Side-chain changes in a minibinder against a Ralstonia type III effector chaperone

The site on this Ralstonia type III effector protein chaperone posed a problem of mixed chemistry. Nonpolar side chains on a helix and neighbouring strands lay among acidic residues and exposed backbone, so a binder had to cover greasy surface without stranding the polar groups beside it. All structures and binding effects described here were computed, and none was measured.

Target sequence: MDTHAFAPLPNARDTNDAQLAGTYLDALLQRAHELTHAAARALGLDEPAAAQAADDGGVVLNGTLVTVTPMPLEGLAGDGTLVVSATLGCRVDGLDAQTLCDILAHAPGVLAVYNAAIGCQPDGTLVVHRMVPVRDTAFDTLAEDMFVTQQLAALLGDAATQGRAPQ

Starting binder, 71 residues: MTKKMKEFLKTLSPEEREEFYYLQKAFYPIFKKKFKSFGIDLEKNEEAYDEFLIKIVRVGLKRLAFFKRHR

This is the structural model for those sequences.
């Protein structure tokens, strides 16, 4: 395929690069919507609930809020990245300093084992974020990634608060 | 900042603006490097960057709304 039958106008190349980045983001957003819908179905939600989960970008799983956020953290040729996040069920202002430090002491292991980070939303809610690369089988595996992230959040939160149900 | 970004920011609540500023501060250096690897200089393509950031912030705002509904 010839690449240079006609040279484009000088500004057309800059416009094409910006449009390519925008098109990539739009495709990633649509793919995340599709994957979240499929994952919600795989987790047992019925069709109306799964459609809502895809629109929300998240589900409640085992009493834990779990979201899927597409992030363009790879190059344009990459498949993209999904950040799967789950709440710990506690707020930073509800913890004494020692308990907060104990939770944060897990950060190196959480990063090394799960490629995840412990964070805090603006309202003080503790959350864990896990980076999940989009793959050929992400349709079949996102539900598992959401479940794993929820379990990690529950584990980290048990030190500070009761779980969603009696242990 | 572009006029499009200024108009977008006016539509946000104070909580939404805090989330926007957090995302911009945390991710701007990373996005700057990513756009440069695509051949896009953010200093020369501010409008394209702002459009890209607006899309990302809207995704984040949906997640924030979801969290607030289910807190």

In the starting model, the binder's second helix lay against the target loop around P72, while its third ran from target L25 across the strands bearing L65 and T67. Changes always refer to the binder. Each mutant was made from, and compared with, the best design up to that point, called the working design.

1. Under K34M, predicted binding to the target was essentially unaffected. The lysine, in the second helix, had touched target L73 and E74 and hydrogen-bonded to the L73 backbone. Methionine rested on target P72 instead, apparently an even exchange of polar for nonpolar contact. The starting design was retained.

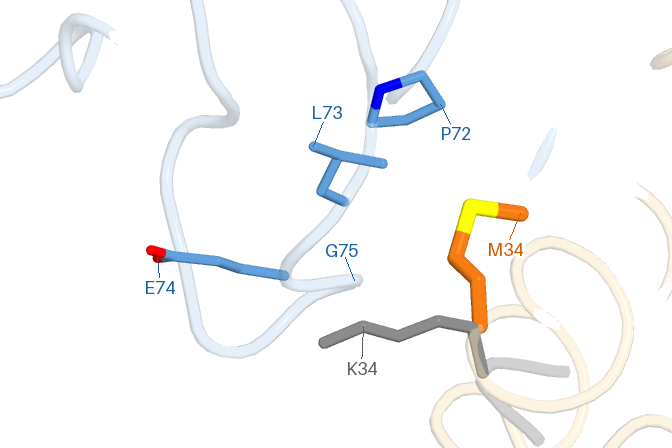
K34M near target P72, L73 and E74, with the old side chain gray, the new one orange and the target's residues blue. Throughout, dashed lines are the polar contacts of just the one model drawn; the text goes by what most predictions agree on, which may be fewer bonds.

2. The binder with F66L was expected to bind more avidly than the working design. Late in the third helix, phenylalanine had spread over target D56, G58, V59, L65 and T67, whereas leucine touched only D56 and L65. Elsewhere, binder E19 and Y22 reached target P122 and binder L64 reached target Q121, although contacts with target P70 and P72 were lost. The smaller residue may have let the helix settle differently. F66L was carried forward.

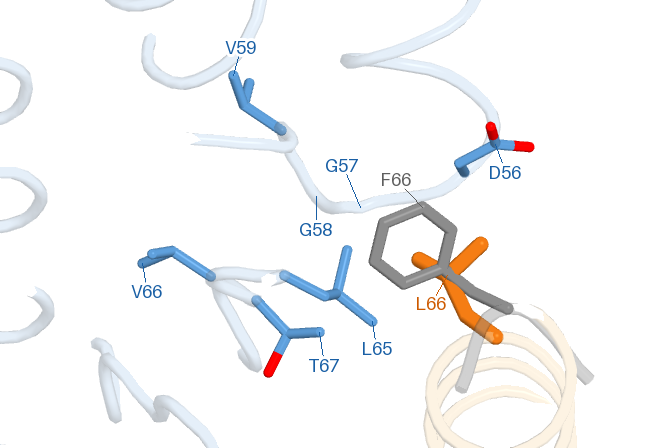
F66L beside target D56, G58, V59, L65 and T67.

3. The R63T variant was predicted to lose a great deal of affinity. From the third helix, arginine had hydrogen-bonded to the backbone of target D56 and V68 while lying against G57 and T67. The mutant could not be placed reliably on the target, so its contacts were unknown. Threonine was probably too short to replace a side chain that can donate hydrogen bonds to several carbonyls at once. The change was discarded.

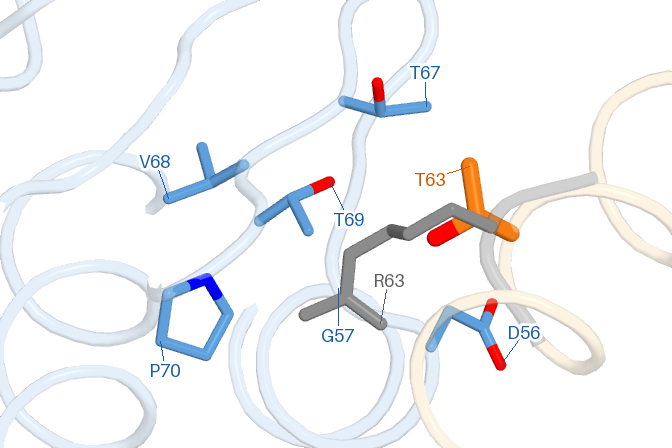
R63T with target D56, G57, T67 and V68.

4. With K34M/I40L in place, the binder far outperformed the working design in the predictions. Methionine again moved from target L73 to P72. In the loop between the second and third helices, isoleucine had met only target D17, but leucine lay along D14, D17 and A18, and nearby binder F38 gained target A21. The earlier neutral result for K34M hinted at a role for leucine, but it predated F66L and could not settle the credit. Both changes joined the working design.

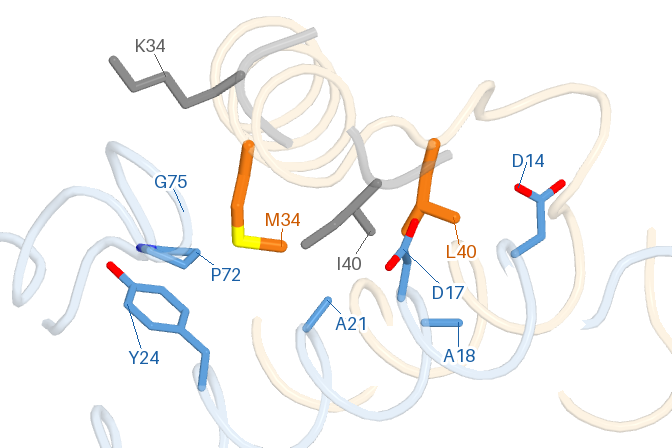
K34M/I40L with target D14, D17, A18, A21 and P72.

5. Under L40I/I56V, modelled binding was much worse. The restored isoleucine made no lasting contact where leucine had covered target D14, D17 and A18. In the third helix, I56 had touched target L25 and P72, and the shorter valine only grazed L25. Either loss of nonpolar contact could have been responsible, and neither change was kept.

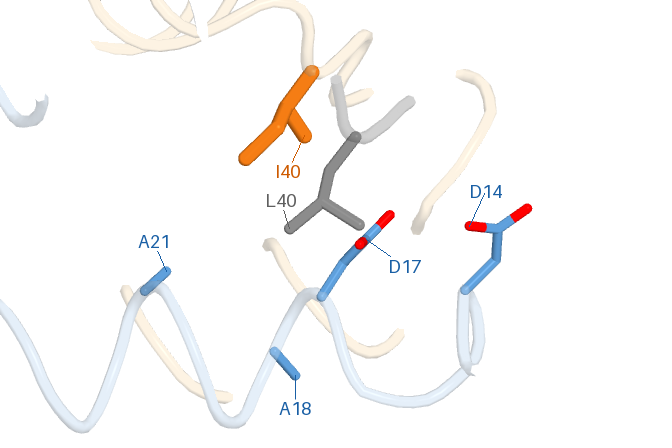
L40I facing target D14, D17, A18 and A21.

6. The binder with F52I/R63Q was expected to bind less avidly than the working design. At position 52, in the third helix, isoleucine added target A21 and G22 to the L25 contact made by phenylalanine. Glutamine at 63 kept hydrogen bonds to the backbone of target G57 and V68 and added one to T69, but lost the bond to D56. Removing a positive charge near an acidic stretch was a plausible cost, although the two changes were not separated. The pair was rejected.

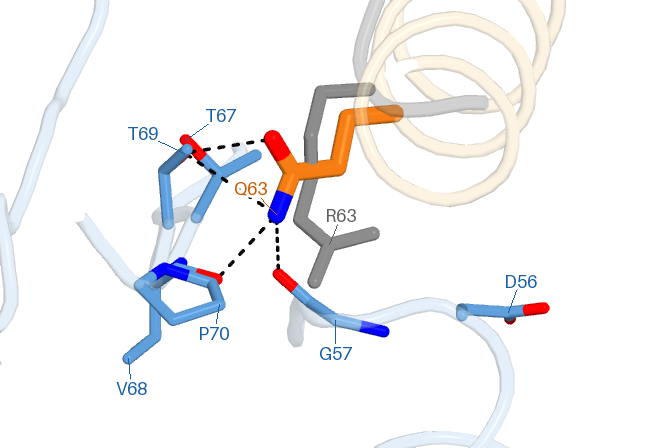
R63Q among target D56, G57, T67, V68 and T69.

7. The F52N variant was predicted to gain affinity. Asparagine touched target L25, as phenylalanine had, and formed no new hydrogen bond to the target. The gains lay in the second helix, where binder I30 and F31 reached target P72 and F31 also met L25. Removing the bulky ring may have allowed that helix to seat more closely. F52N was adopted, giving a working design of K34M/I40L/F52N/F66L.

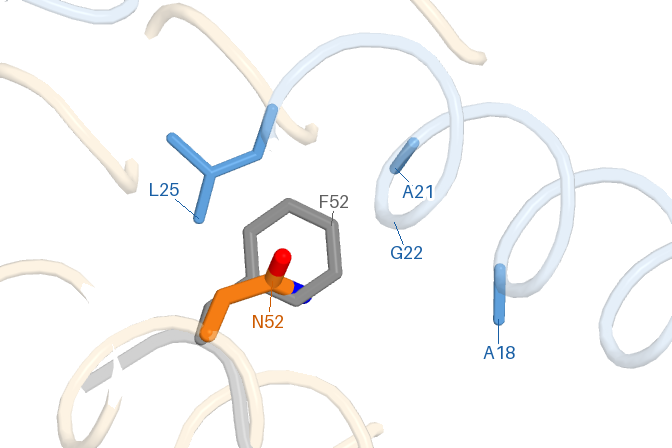
F52N opposite target A21, G22 and L25.

8. With F27Y in place, the binder roughly matched the working design in computed binding. This second-helix ring stayed on target M71, and the tyrosine added a hydrogen bond to the backbone of target P70. Such a bond can do little more than repay the cost of taking water from its partners, and binder K62 meanwhile lost its bond to target D55. Phenylalanine was retained.

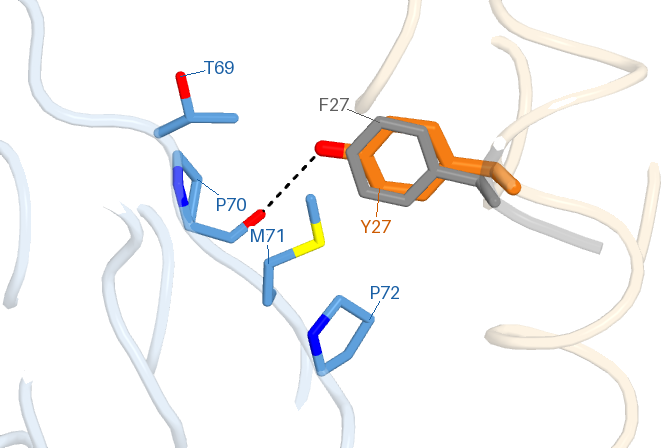
F27Y next to target P70, M71 and P72.

9. Under R71Q, predicted binding was about the same. The C-terminal arginine had formed a salt bridge with target D123 while sitting near the like charge of target R91. Glutamine hydrogen-bonded to D123, so an attraction and a repulsion were removed together and may have cancelled. The working design stood.

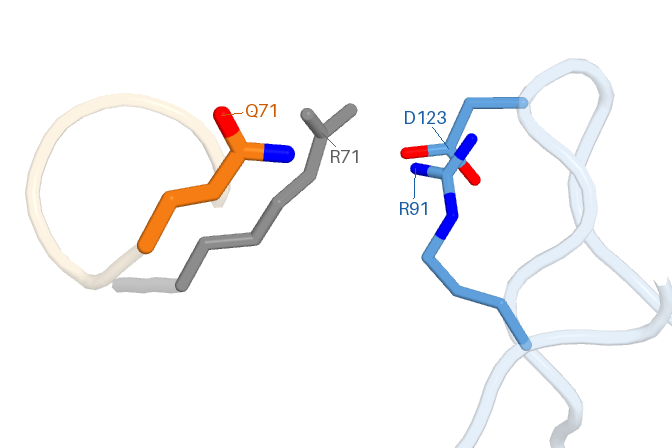
R71Q near target R91 and D123.

10. The binder with A26L/R71Q was expected to bind about as avidly as the working design. Neither alanine nor leucine at position 26, in the second helix, made stable contact with the target. This time glutamine also failed to hold target D123, suggesting that the terminal residue contributed little overall. Neither change was taken up.

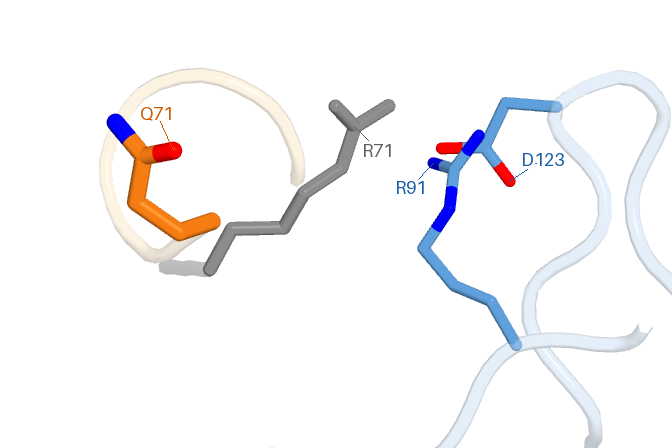
R71Q, from A26L/R71Q, with target R91 and D123.

11. The L40F variant was predicted to suffer a large loss of affinity. Phenylalanine left target D14 and D17 and sat on A18 and A21. Binder F27 also lost target M71, and binder I30 lost target P72 and L73. The ring seemed to fit poorly against the target helix and to disturb the binder's second helix, so nonpolar character alone was not enough. Leucine stayed.

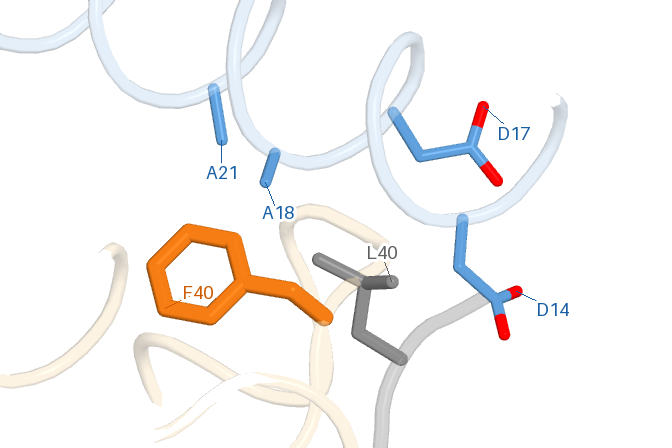
L40F against target D14, D17, A18 and A21.

12. With A26L/F67R in place, the modelled binder was level with the working design. L26 again stayed clear of the target. Near the end of the third helix, F67 had covered target L65, T67, S85 and Q121, while arginine kept only L65. A new hydrogen bond from binder S37 to the backbone of target L76 may have helped offset this. The mutant was not adopted.

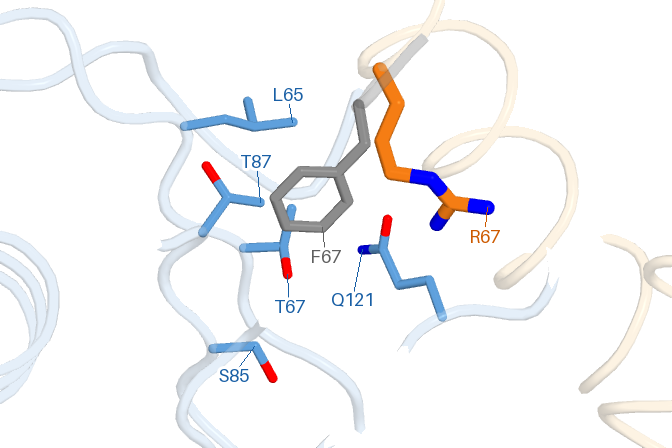
F67R, from A26L/F67R, over target L65, T67, S85 and Q121.

13. Under K55R, computed binding was worse. Lysine, in the third helix, had lain against target L25 and formed a salt bridge with target D26. Arginine preserved both interactions, so the local contacts did not explain the decline. Its broader tip may have shifted the fit, since binder F31 lost target P72. Lysine was kept.

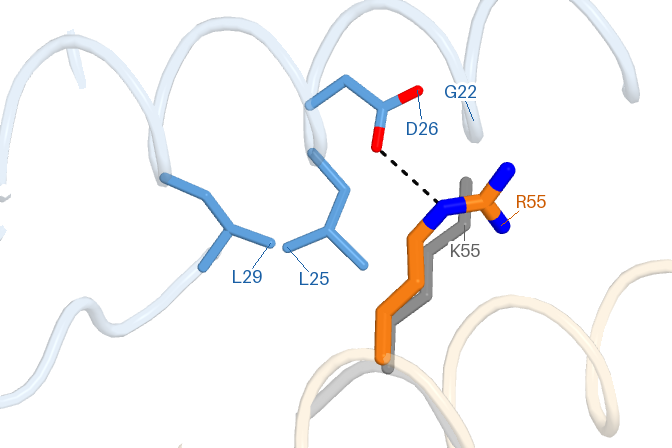
K55R alongside target L25, D26 and L29.

14. The binder with K55Y was expected to bind far less avidly than the working design. Tyrosine touched target L25, D26 and L29, but replaced the salt bridge to D26 with a hydrogen bond. Together with the arginine result, this suggested that the position needed both a positive charge and a slender chain, and that wider contact replaced neither. The change was dropped.

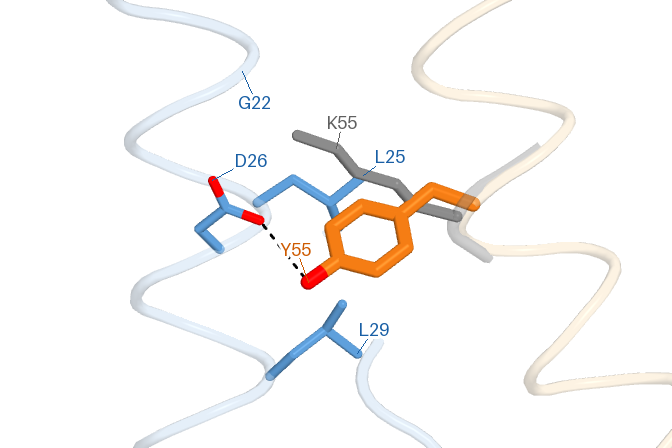
K55Y alongside target L25, D26 and L29.

15. The L40E variant was predicted to lose much of its affinity. Glutamate touched target N16, D17 and A18 and hydrogen-bonded to the A18 backbone, but gave up leucine's contact with D14. It also brought a negative charge close to the target's aspartates, and repulsion probably outweighed the new bond. Leucine was again retained.

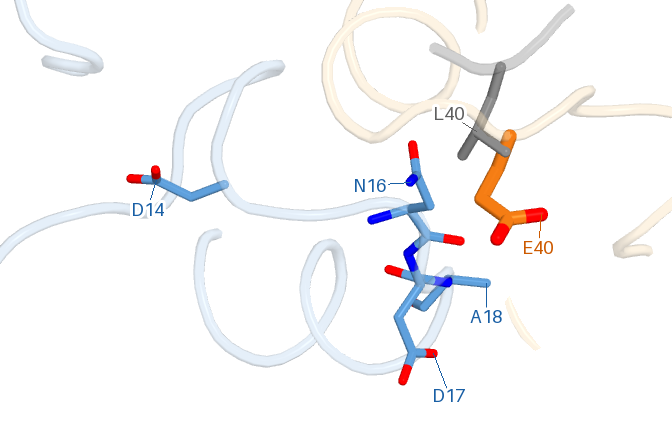
L40E beside target D14, N16, D17 and A18.

16. With A26L/F27Y in place, the binder was predicted to perform much like the working design. L26 merely brushed target M71. Y27 repeated its hydrogen bond to the backbone of target P70 and extended the ring's contact from M71 to P72, while binder R63 lost its bond to target D56. The additions brought no net benefit and were not carried forward.

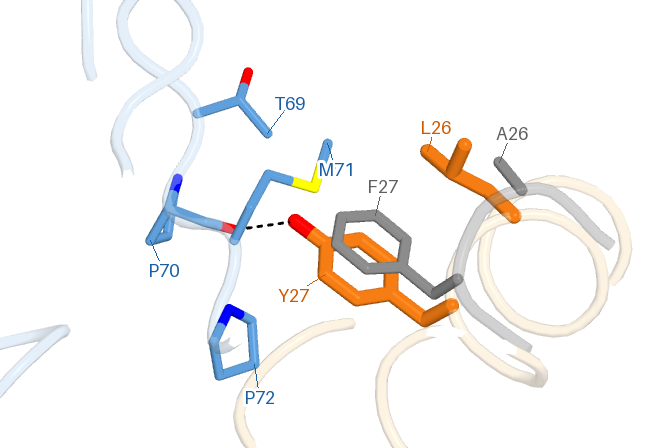
A26L/F27Y near target P70, M71 and P72.

17. Under F27L/F38K, modelled binding was far worse. Leucine preserved the contact of position 27 with target M71. At the end of the second helix, F38 had covered target L20, A21 and Y24, but lysine reached only A21, which binder M34 no longer touched. Trading a ring for a charge on this nonpolar patch was the likelier cause, though F38K was not tested alone. Both changes were rejected.

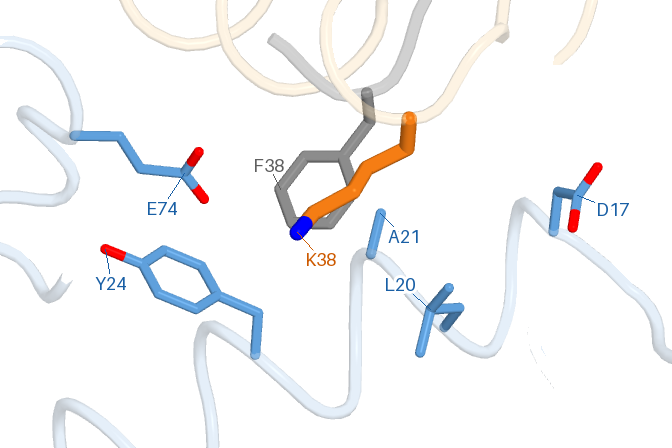
F38K, from F27L/F38K, facing target L20, A21 and Y24.

18. The binder with F27Y/F67R was expected to bind with roughly the avidity of the working design. Y27 once more bonded to the backbone of target P70 and touched M71 and P72. R67 kept target L65 and Q121 but not T67 or S85. Since F27Y alone had been neutral, the ring at 67 appeared dispensable. The working design was left as it was.

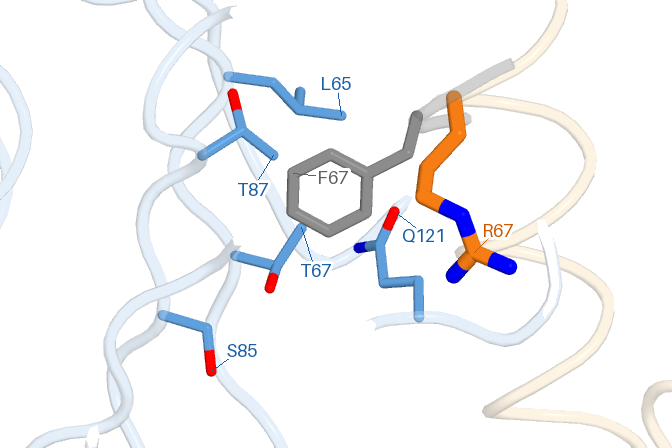
F67R, from F27Y/F67R, over target L65, T67, S85 and Q121.

19. The I56M/F67I variant was predicted to keep about the same affinity. Methionine at 56 touched target L25 where isoleucine had touched P70, exchanging one nonpolar partner for another. Isoleucine at 67 held target L65 and Q121, as arginine had in the previous mutant, suggesting that an aliphatic stretch sufficed there. Neither change was adopted.

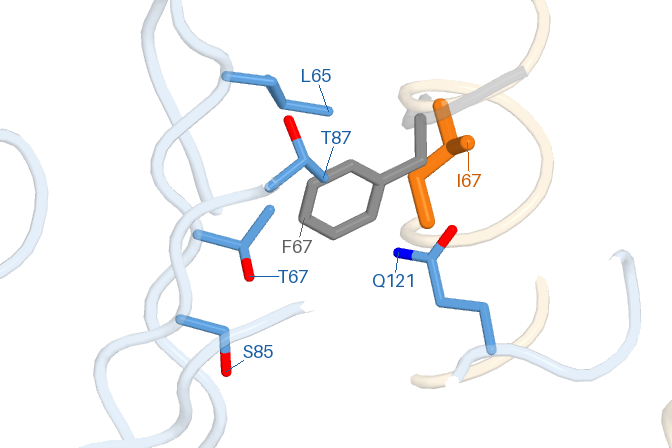
F67I, from I56M/F67I, over target L65, T67, S85 and Q121.

The best design overall was K34M/I40L/F52N/F66L. It was predicted to bind far better than the starting binder, and its interface was modelled with confidence.

Final binder: MTKKMKEFLKTLSPEEREEFYYLQKAFYPIFKKMFKSFGLDLEKNEEAYDENLIKIVRVGLKRLALFKRHR

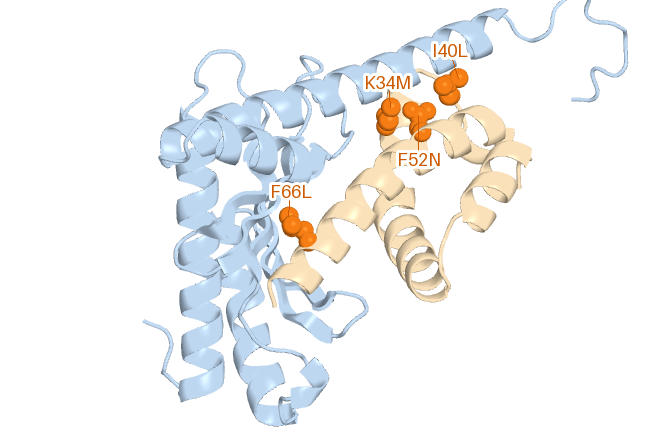
The whole final complex, with the target pale blue, the binder pale orange and side chains that differ from the start as orange spheres.

The predictions favored three anchoring features. The first was nonpolar cover for the target helix and the P72 loop, with binder L40 on target D14, D17 and A18, binder F38 on target L20, A21 and Y24, and binder I30, F31 and M34 around target P72. The second was binder K55, crossing target L25 to pair with D26. The third was binder R63, whose long side chain bonded to the backbone of target D56, G57 and V68. Between and beside these anchors, asparagine at binder position 52 and leucine at 66 were preferred to phenylalanine, while binder positions 26, 27, 67 and 71 tolerated the alternatives tried, apart from an unresolved F27L.

The models argued against an aromatic or acidic residue at binder position 40, arginine or tyrosine at 55, and a short side chain at 63. Lysine at 38, isoleucine at 40, valine at 56 and glutamine at 63 were also suspect, though only on the evidence of paired changes. Overall, the predictions favored closely fitting nonpolar side chains and well-placed positive charges over added bulk or extra hydrogen bonds.